Designing a minibinder for an Aromatoleum HPF/RaiA family protein

The target is an HPF/RaiA family ribosome-associated protein from Aromatoleum sp., possibly a single domain of it.

Target sequence: MQLPLQIVFHGLDPSEAIEARIRAKVEKLETFHHGIMSCRVTVEQQRGHRNHDHRFNVRVDLHIPGHELAVNRNHDADVYVALRDAFNAAGRLLEDEVRQQRGAVKAHELPQHGRIARLDVDGGHGYIETPTGEEVYFSRENVIEPPFENIEVGAEVQFLLEPGKNTLLARRVTVGKHEFGA

Starting binder: MKITEEDGEIIIELDNGRVVRIPIPDEDDYDFSVRLDKEKNLLSWTLETEDGKYEGTVTYEED

Co-folded model of the target and the binder:
Amino acid sequence: MQLPLQIVFHGLDPSEAIEARIRAKVEKLETFHHGIMSCRVTVEQQRGHRNHDHRFNVRVDLHIPGHELAVNRNHDADVYVALRDAFNAAGRLLEDEVRQQRGAVKAHELPQHGRIARLDVDGGHGYIETPTGEEVYFSRENVIEPPFENIEVGAEVQFLLEPGKNTLLARRVTVGKHEFGA
Amino acid sequence: MKITEEDGEIIIELDNGRVVRIPIPDEDDYDFSVRLDKEKNLLSWTLETEDGKYEGTVTYEED
Repeated sequence: MQLPLQIVFHGLDPSEAIEARIRAKVEKLETFHHGIMSCRVTVEQQRGHRNHDHRFNVRVDLHIPGHELAVNRNHDADVYVALRDAFNAAGRLLEDEVRQQRGAVKAHELPQHGRIARLDVDGGHGYIETPTGEEVYFSRENVIEPPFENIEVGAEVQFLLEPGKNTLLARRVTVGKHEFGA
Repeated sequence: MKITEEDGEIIIELDNGRVVRIPIPDEDDYDFSVRLDKEKNLLSWTLETEDGKYEGTVTYEED
């Protein structure tokens, strides 16, 4: 993390126990999300509405390249429950953001190209070999044109990578006679 | 962006001065999440309460 972790308390005295828990949660977050530039955690104790119940609001503010993220968890239970829930939500939000950046969920997705390496016509799937030698799986429903049954091994294709998958999957597969490019 | 909470509202102030106000039920626990994509100038938020889940998106132009 480029900047020191900031921990802010409102409506309660700073607590070494809470700070230690926050630092452990941030450390865990950083083990899975290496692009975090800064993190600010705000712990606020609010008086309950009319009945003197105490509420805790935990906010986690995150800056990553190109994005700012924040989560709040407001809870009338133990502050450590609010912390856990806030950091679980922050982790999910970061994971979604990283997946979107890697998976090219953008206004304009970049086409990939390759060559049909293998087909299983009866099984309704095949594999595309990229210029870097990776094999990308596709199925019948991922093919735009021509119909899957008319595709031949060796054909040049354009496709989009499926975002957020552990396995390389192609969608919008089109046999291309003209390169789509600049 | 700056996020504050005042008078039962979540207040999001963007760098261009635009303000987004999101009402919070007084008596409910709530889960709030917000994402600002500075490359697309897109703010996306979700608010989940006991009454339901609410969402919004805001696009803005920087001049």

All structures and statements about binding here are predictions from a model of the interface, and none is a measurement.

Problem: How does V34I, in the binder's fourth strand, compare with the starting design?

Solution: It ranks higher and becomes the current lead. Val34 shares a backbone hydrogen bond with target Ala70 and packs against it, while Ile34 keeps only the bond. The binder shifts, bringing its Phe32 against Ala70 and its Asp31 into a hydrogen bond with the backbone of target Asn74, but losing two hydrogen bonds to target Asn57. Isoleucine suits strands and may settle this one better, though the contacts give no clear reason for the gain.

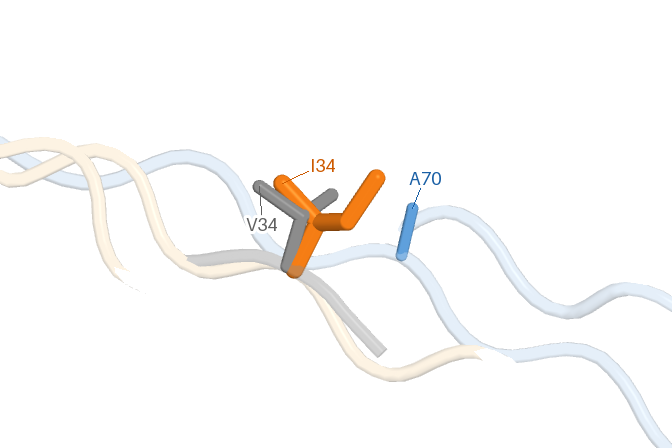
V34I beside target Ala70, with the old side chain gray, the new one orange and target residues blue. These views use one predicted model apiece and draw its polar contacts as dashes; the discussion ignores those that don't recur across predictions.

Problem: What does F32W do in the same strand?

Solution: This mutant is predicted to stabilize the complex and takes over as the current lead. Like phenylalanine, Trp32 lies against target Ala70, Val71 and Asn72 and pairs its backbone with Asn72, but it also reaches target Arg59. The larger ring probably helps by covering more of the target's sheet. As the pose adjusts, binder Asp28 gains a hydrogen bond to target His49.

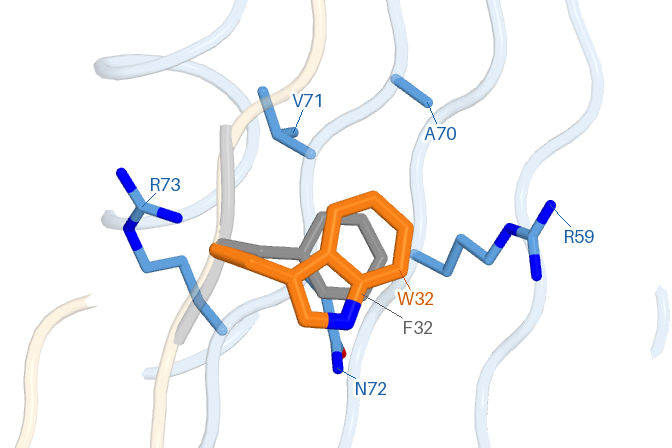
F32W with target Arg59, Ala70, Val71, Asn72 and Arg73.

Problem: How does K40E, a charge reversal in a binder loop, fare?

Solution: It ranks about level with the current lead and is not kept. Lys40 only grazes target Leu110, and Glu40 makes no lasting contact, so charge seems to matter little here. The binder moves and its Asp28 lets go of target His49, at no apparent cost.

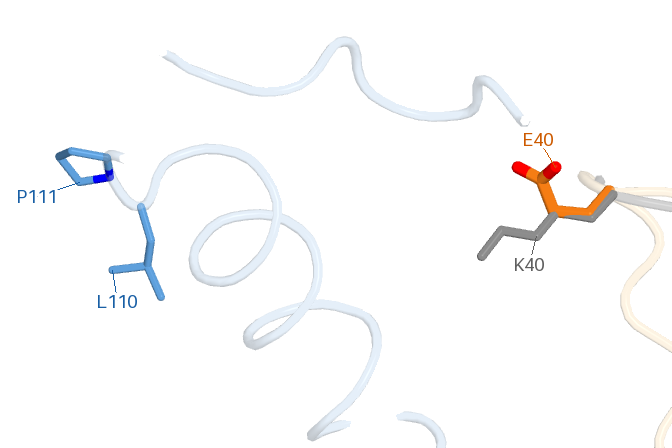
K40E near target Leu110 and Pro111.

Problem: What follows from L42E in the binder's fifth strand?

Solution: Predicted binding is essentially unchanged, and the current lead stays. Leu42 rests against target Pro111 and Gln158, whereas the charged Glu42 finds no steady partner. Hydrogen bonds from binder Asp28 to target His49 and from binder Arg35 to the backbone of target Leu93 also disappear. These contacts appear to contribute little.

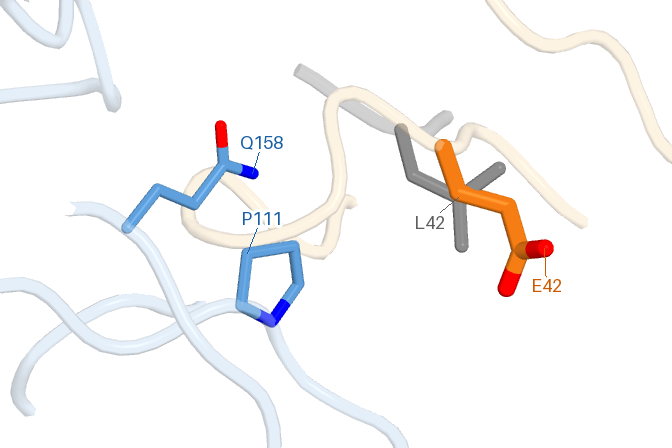
L42E with target Pro111 and Gln158.

Problem: Does E27D, which shortens an acidic side chain in a binder loop, alter the ranking?

Solution: The mutant is comparable by the score and is set aside. Neither Glu27 nor Asp27 holds a contact with the target, and the charge is preserved. The bond from binder Asp28 to target His49 again vanishes as the pose moves, suggesting that it is incidental.

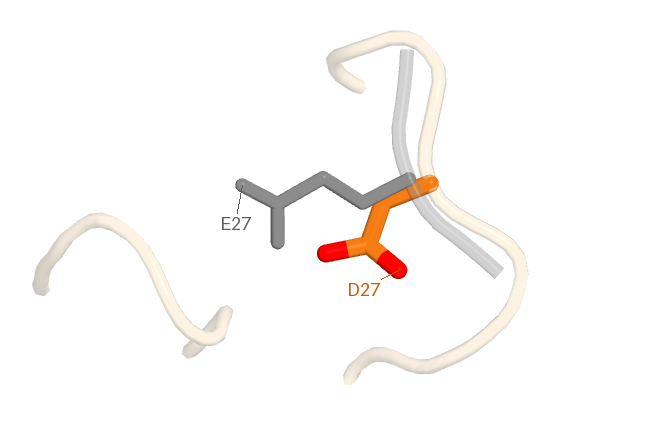
E27D, with no target residue close enough to draw.

Problem: What is the effect of D15Q in another binder loop?

Solution: By the model, the mutant is about as likely to bind as the current lead, which remains in place. Asp15 sits near the like charge of target Glu68, while neutral Gln15 merely brushes that residue. Removing a repulsion can help, but this one may be too weak or too exposed to water to matter.

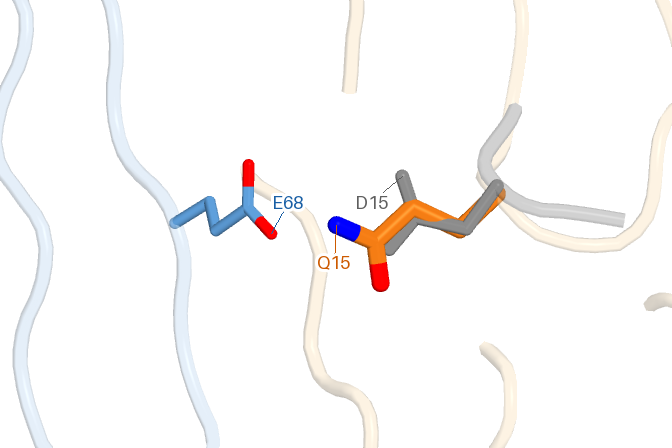
D15Q beside target Glu68.

Problem: How does E61K, near the binder's C-terminus, compare?

Solution: The ranking hardly moves, so the mutation is dropped. Glu61 lies against target Lys177 and forms a salt bridge with it, while Lys61 has no stable contact. A salt bridge on a flexible tail is often worth little, which may explain why this one is dispensable.

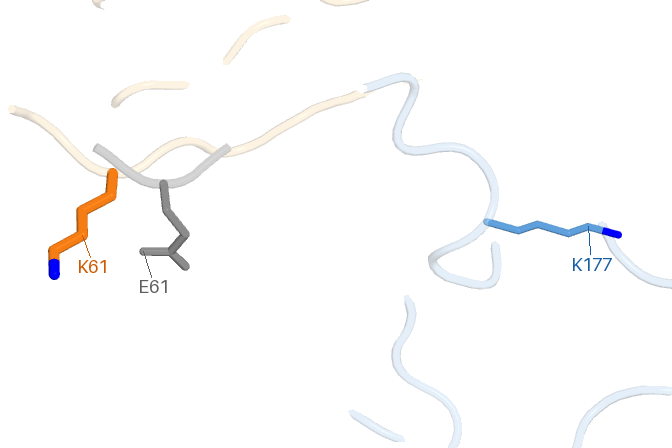
E61K near target Lys177.

Problem: What happens with D31M in the binder's fourth strand?

Solution: The mutant is superior by the score and is carried forward as the current lead. Asp31 touches target Arg73 and hydrogen-bonds to Asn74. Met31 gives up those bonds but packs against target Val71 and Arg73 in the strand and Asp85 and Ala89 in a helix. A flexible, nonpolar side chain seems well suited to this partly hydrophobic niche between the two. The shift may contribute too, since binder Asp28 takes over a salt bridge to target Arg55 from binder Asp29.

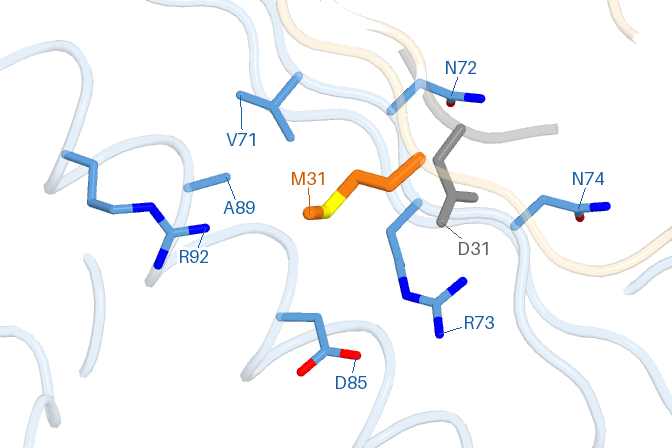
D31M among target Val71, Arg73, Asn74, Asp85 and Ala89.

Problem: How does M31Y fare at that same position?

Solution: It ranks far lower, and methionine stays. Of the four target residues that Met31 touches, Tyr31 retains only Arg73. The binder shifts, and although its Trp32 picks up contacts, its Asp28 loses hold of target Arg55 and Asn74. The stiff, bulky ring probably cannot enter the space that methionine bends into.

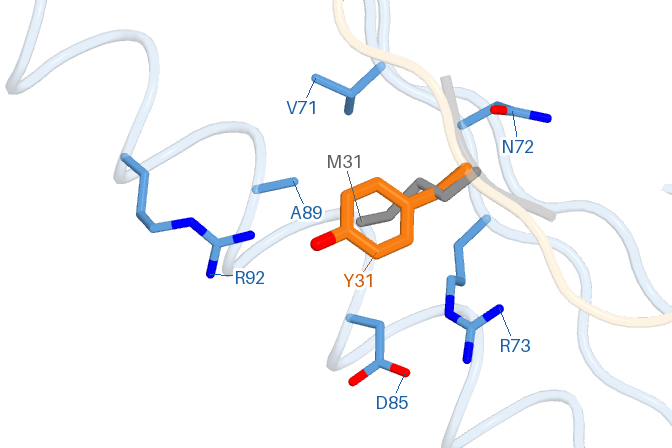
M31Y with target Val71, Arg73, Asp85 and Ala89.

Problem: What does L36T do farther along the binder's fourth strand?

Solution: It is predicted to destabilize the complex and is discarded. Leu36 pairs its backbone with target Glu68 and packs against it. Thr36 keeps the pairing and adds hydrogen bonds to target His67 and Glu68, but loses the packing. Nearby, binder Ser33 leaves target Leu93, and binder Arg35 and Asp37 each lose a contact with His67. Leucine's nonpolar bulk appears more valuable than the added polar bonds.

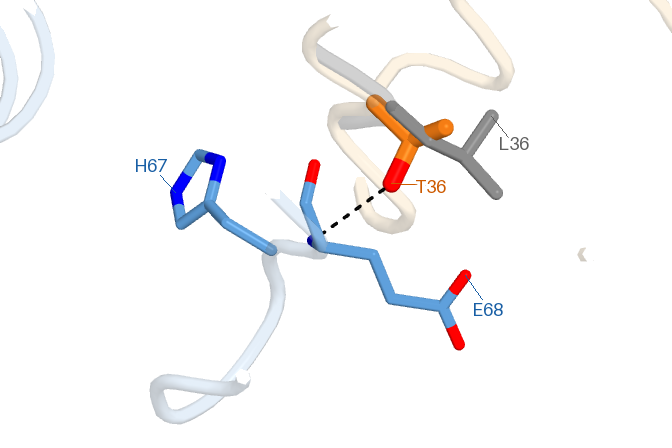
L36T beside target His67 and Glu68.

Problem: How does Y30S, at the start of that strand, compare with the current lead?

Solution: The model finds this mutant less likely to bind, so Tyr30 is retained. Ser30 preserves the backbone hydrogen bonds to target Arg73 and Asn74 but no longer packs on Asn74 as tyrosine does. Binder Asp28 also loses its packing against target Arg55. The ring evidently supplies something that backbone bonds alone cannot, most likely surface coverage.

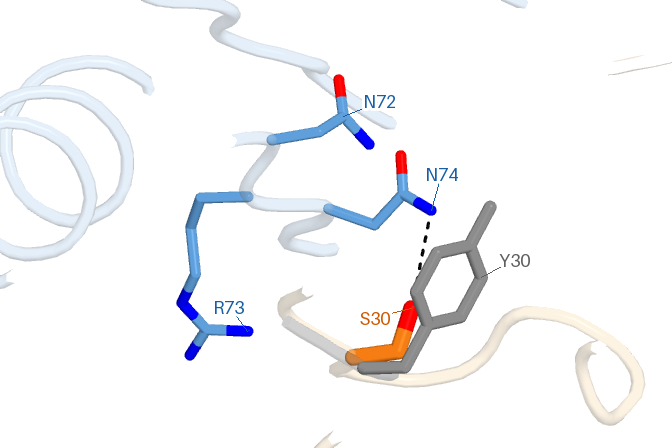
Y30S with target Asn72, Arg73 and Asn74.

Problem: What is the result of I34K in the middle of that strand?

Solution: The mutant is far inferior by the score and is not adopted. Ile34 shares a backbone hydrogen bond with target Ala70, but with Lys34 the model cannot place the binder reliably, so there are no new contacts to interpret. Both valine and isoleucine are nonpolar and favor strands, and a long, charged side chain may upset the pairing or the binder's own fold.

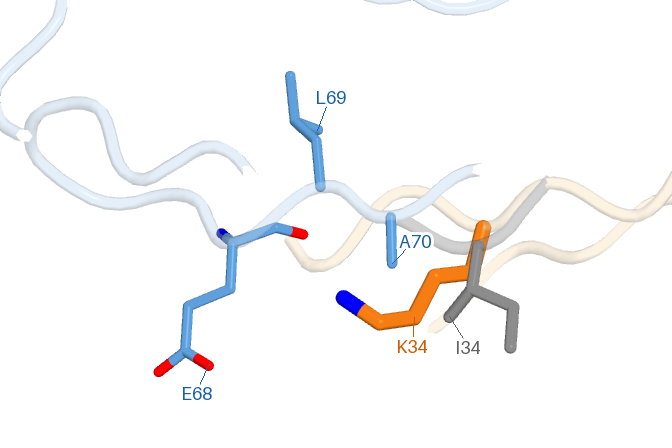
I34K laid onto the earlier pose, near target Glu68, Leu69 and Ala70.

Problem: What does E5I do in the binder's first strand?

Solution: It ranks lower, leaving the current lead in place. Glu5 hydrogen-bonds to target Asn72, whereas Ile5 makes no steady contact and the pose drifts. Isoleucine has no polar group to offer the asparagine, which plausibly accounts for the decline.

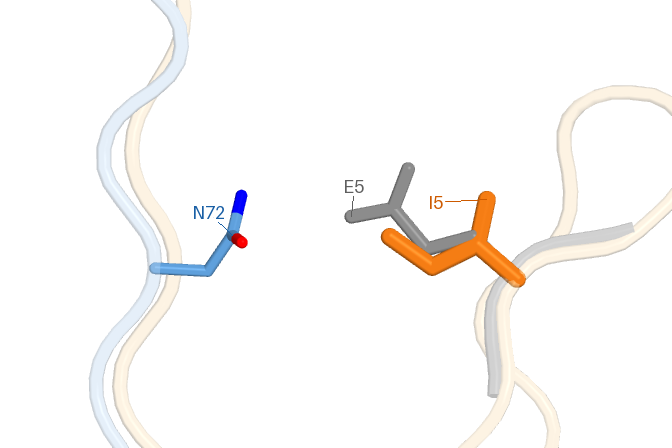
E5I beside target Asn72.

Problem: How does D28N, in the loop before the binder's fourth strand, fare?

Solution: Predicted stability stays much the same, and the mutation is not kept. Asp28 packs against target Arg55, forms a salt bridge with it and makes a backbone hydrogen bond to target Asn74. Asn28 only skims Arg55, Asn74 and Asp76. The salt bridge thus seems optional, and is unlikely to be the main benefit of D31M.

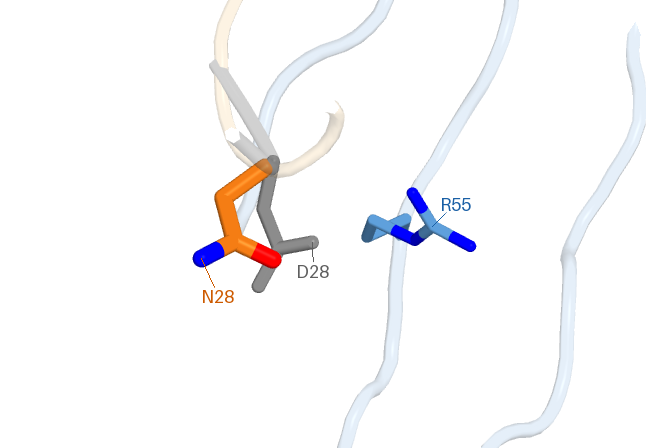
D28N beside target Arg55.

Problem: What follows from M31E in the binder's fourth strand?

Solution: This mutant is less likely to bind, by the model, and Met31 remains. Glu31 touches target Arg73 but loses methionine's packing on Val71, Asp85 and Ala89. The shift also breaks the hydrogen bond from binder Glu5 to target Asn72. Glutamate is similar to methionine in length, so its charge is the likely problem, fitting poorly beside nonpolar residues and the acidic Asp85.

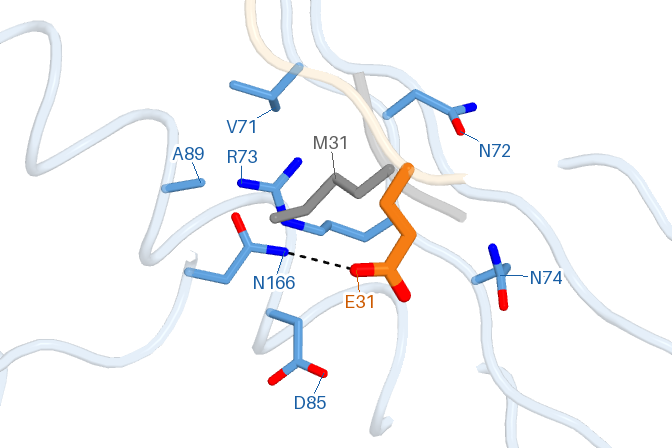
M31E among target Val71, Arg73, Asp85 and Ala89.

Problem: Does E39R, in the loop after that strand, change the prediction?

Solution: It ranks on a par with the current lead and is left behind. Glu39 and Arg39 both make only glancing contact with target Gly66, although the pose moves. This position appears too peripheral for its charge to count.

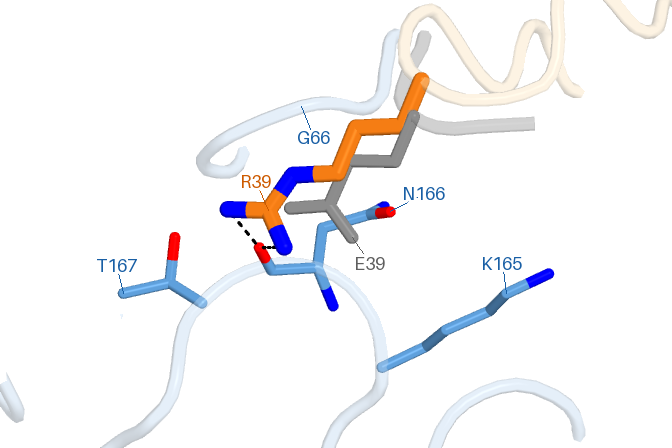
E39R near target Gly66, Lys165, Asn166 and Thr167.

Problem: What is the effect of I3Y in the binder's first strand?

Solution: The mutation is predicted to weaken the complex and is not carried forward. Ile3 makes a backbone hydrogen bond to target Arg59. Tyr3 instead packs on target Arg59, Asp61 and Ala70 and hydrogen-bonds to Asp61, while binder Trp32 loses its packing on target Val71. The added contacts do not explain the drop, though the large ring may push the fourth strand out of its preferred position.

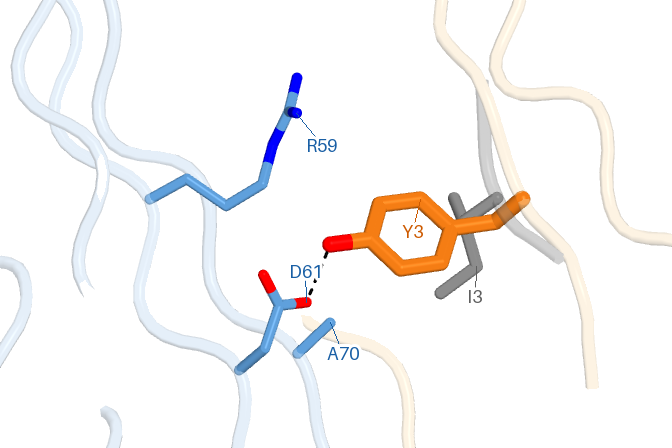
I3Y with target Arg59, Asp61 and Ala70.

Problem: How does Y30V, at the start of the binder's fourth strand, compare?

Solution: It is inferior by the score, so the current lead stands. Val30 keeps the backbone pairing with target Asn74 but loses tyrosine's packing there and the backbone bond to target Arg73. Some contacts form elsewhere, while binder Glu5 and Asp28 lose others. Since polar serine and nonpolar valine both fall short, the size or flat shape of the ring probably matters.

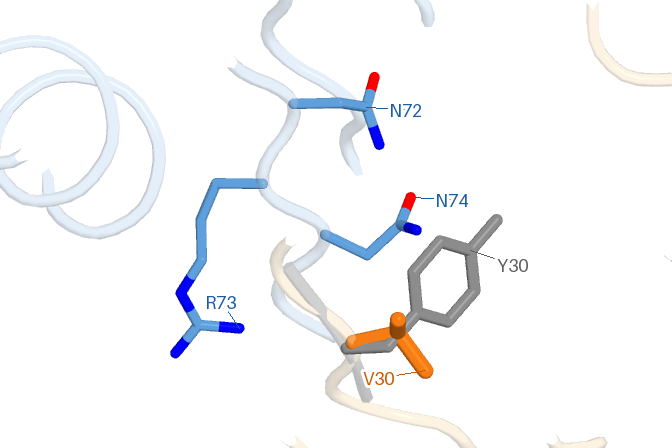
Y30V with target Asn72, Arg73 and Asn74.

The best design overall is V34I+F32W+D31M, which ranks far higher than the starting binder and has a confidently predicted interface.

Final binder: MKITEEDGEIIIELDNGRVVRIPIPDEDDYMWSIRLDKEKNLLSWTLETEDGKYEGTVTYEED

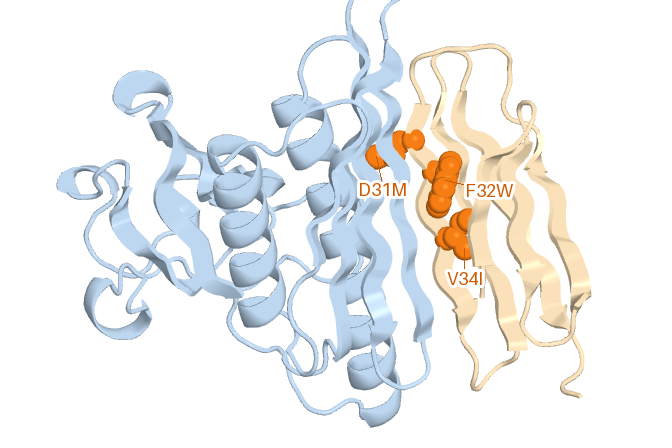
The final complex, with the target pale blue, the binder pale orange and the side chains that differ from the start as orange spheres.

For this target, the predictions favor a binder strand, residues 30 to 38, whose backbone pairs with target Asn74, Asn72, Ala70, Glu68 and Gly66. Along it they favor a large ring at 30 to cover target Asn74, flexible nonpolar methionine at 31 to reach Val71 and Ala89, tryptophan at 32 over Ala70 to Asn72, isoleucine at 34, and leucine at 36 against Glu68. On the binder's first strand, they prefer a hydrogen-bonding side chain at 5 for target Asn72 and isoleucine over tyrosine at 3. Binder Arg35 forms modelled salt bridges with target Asp96 and Glu97, and binder Lys38 with Glu68, but their importance is untested.

The predictions disfavor lysine at binder position 34 and tyrosine at 31 most strongly. They also count against an acid at 31, small side chains at 30, threonine at 36 and isoleucine at 5. The mutations tried at 15, 27, 28, 39, 40, 42 and 61 make little predicted difference, so the fit along the paired strand appears to matter more than charges around the rim.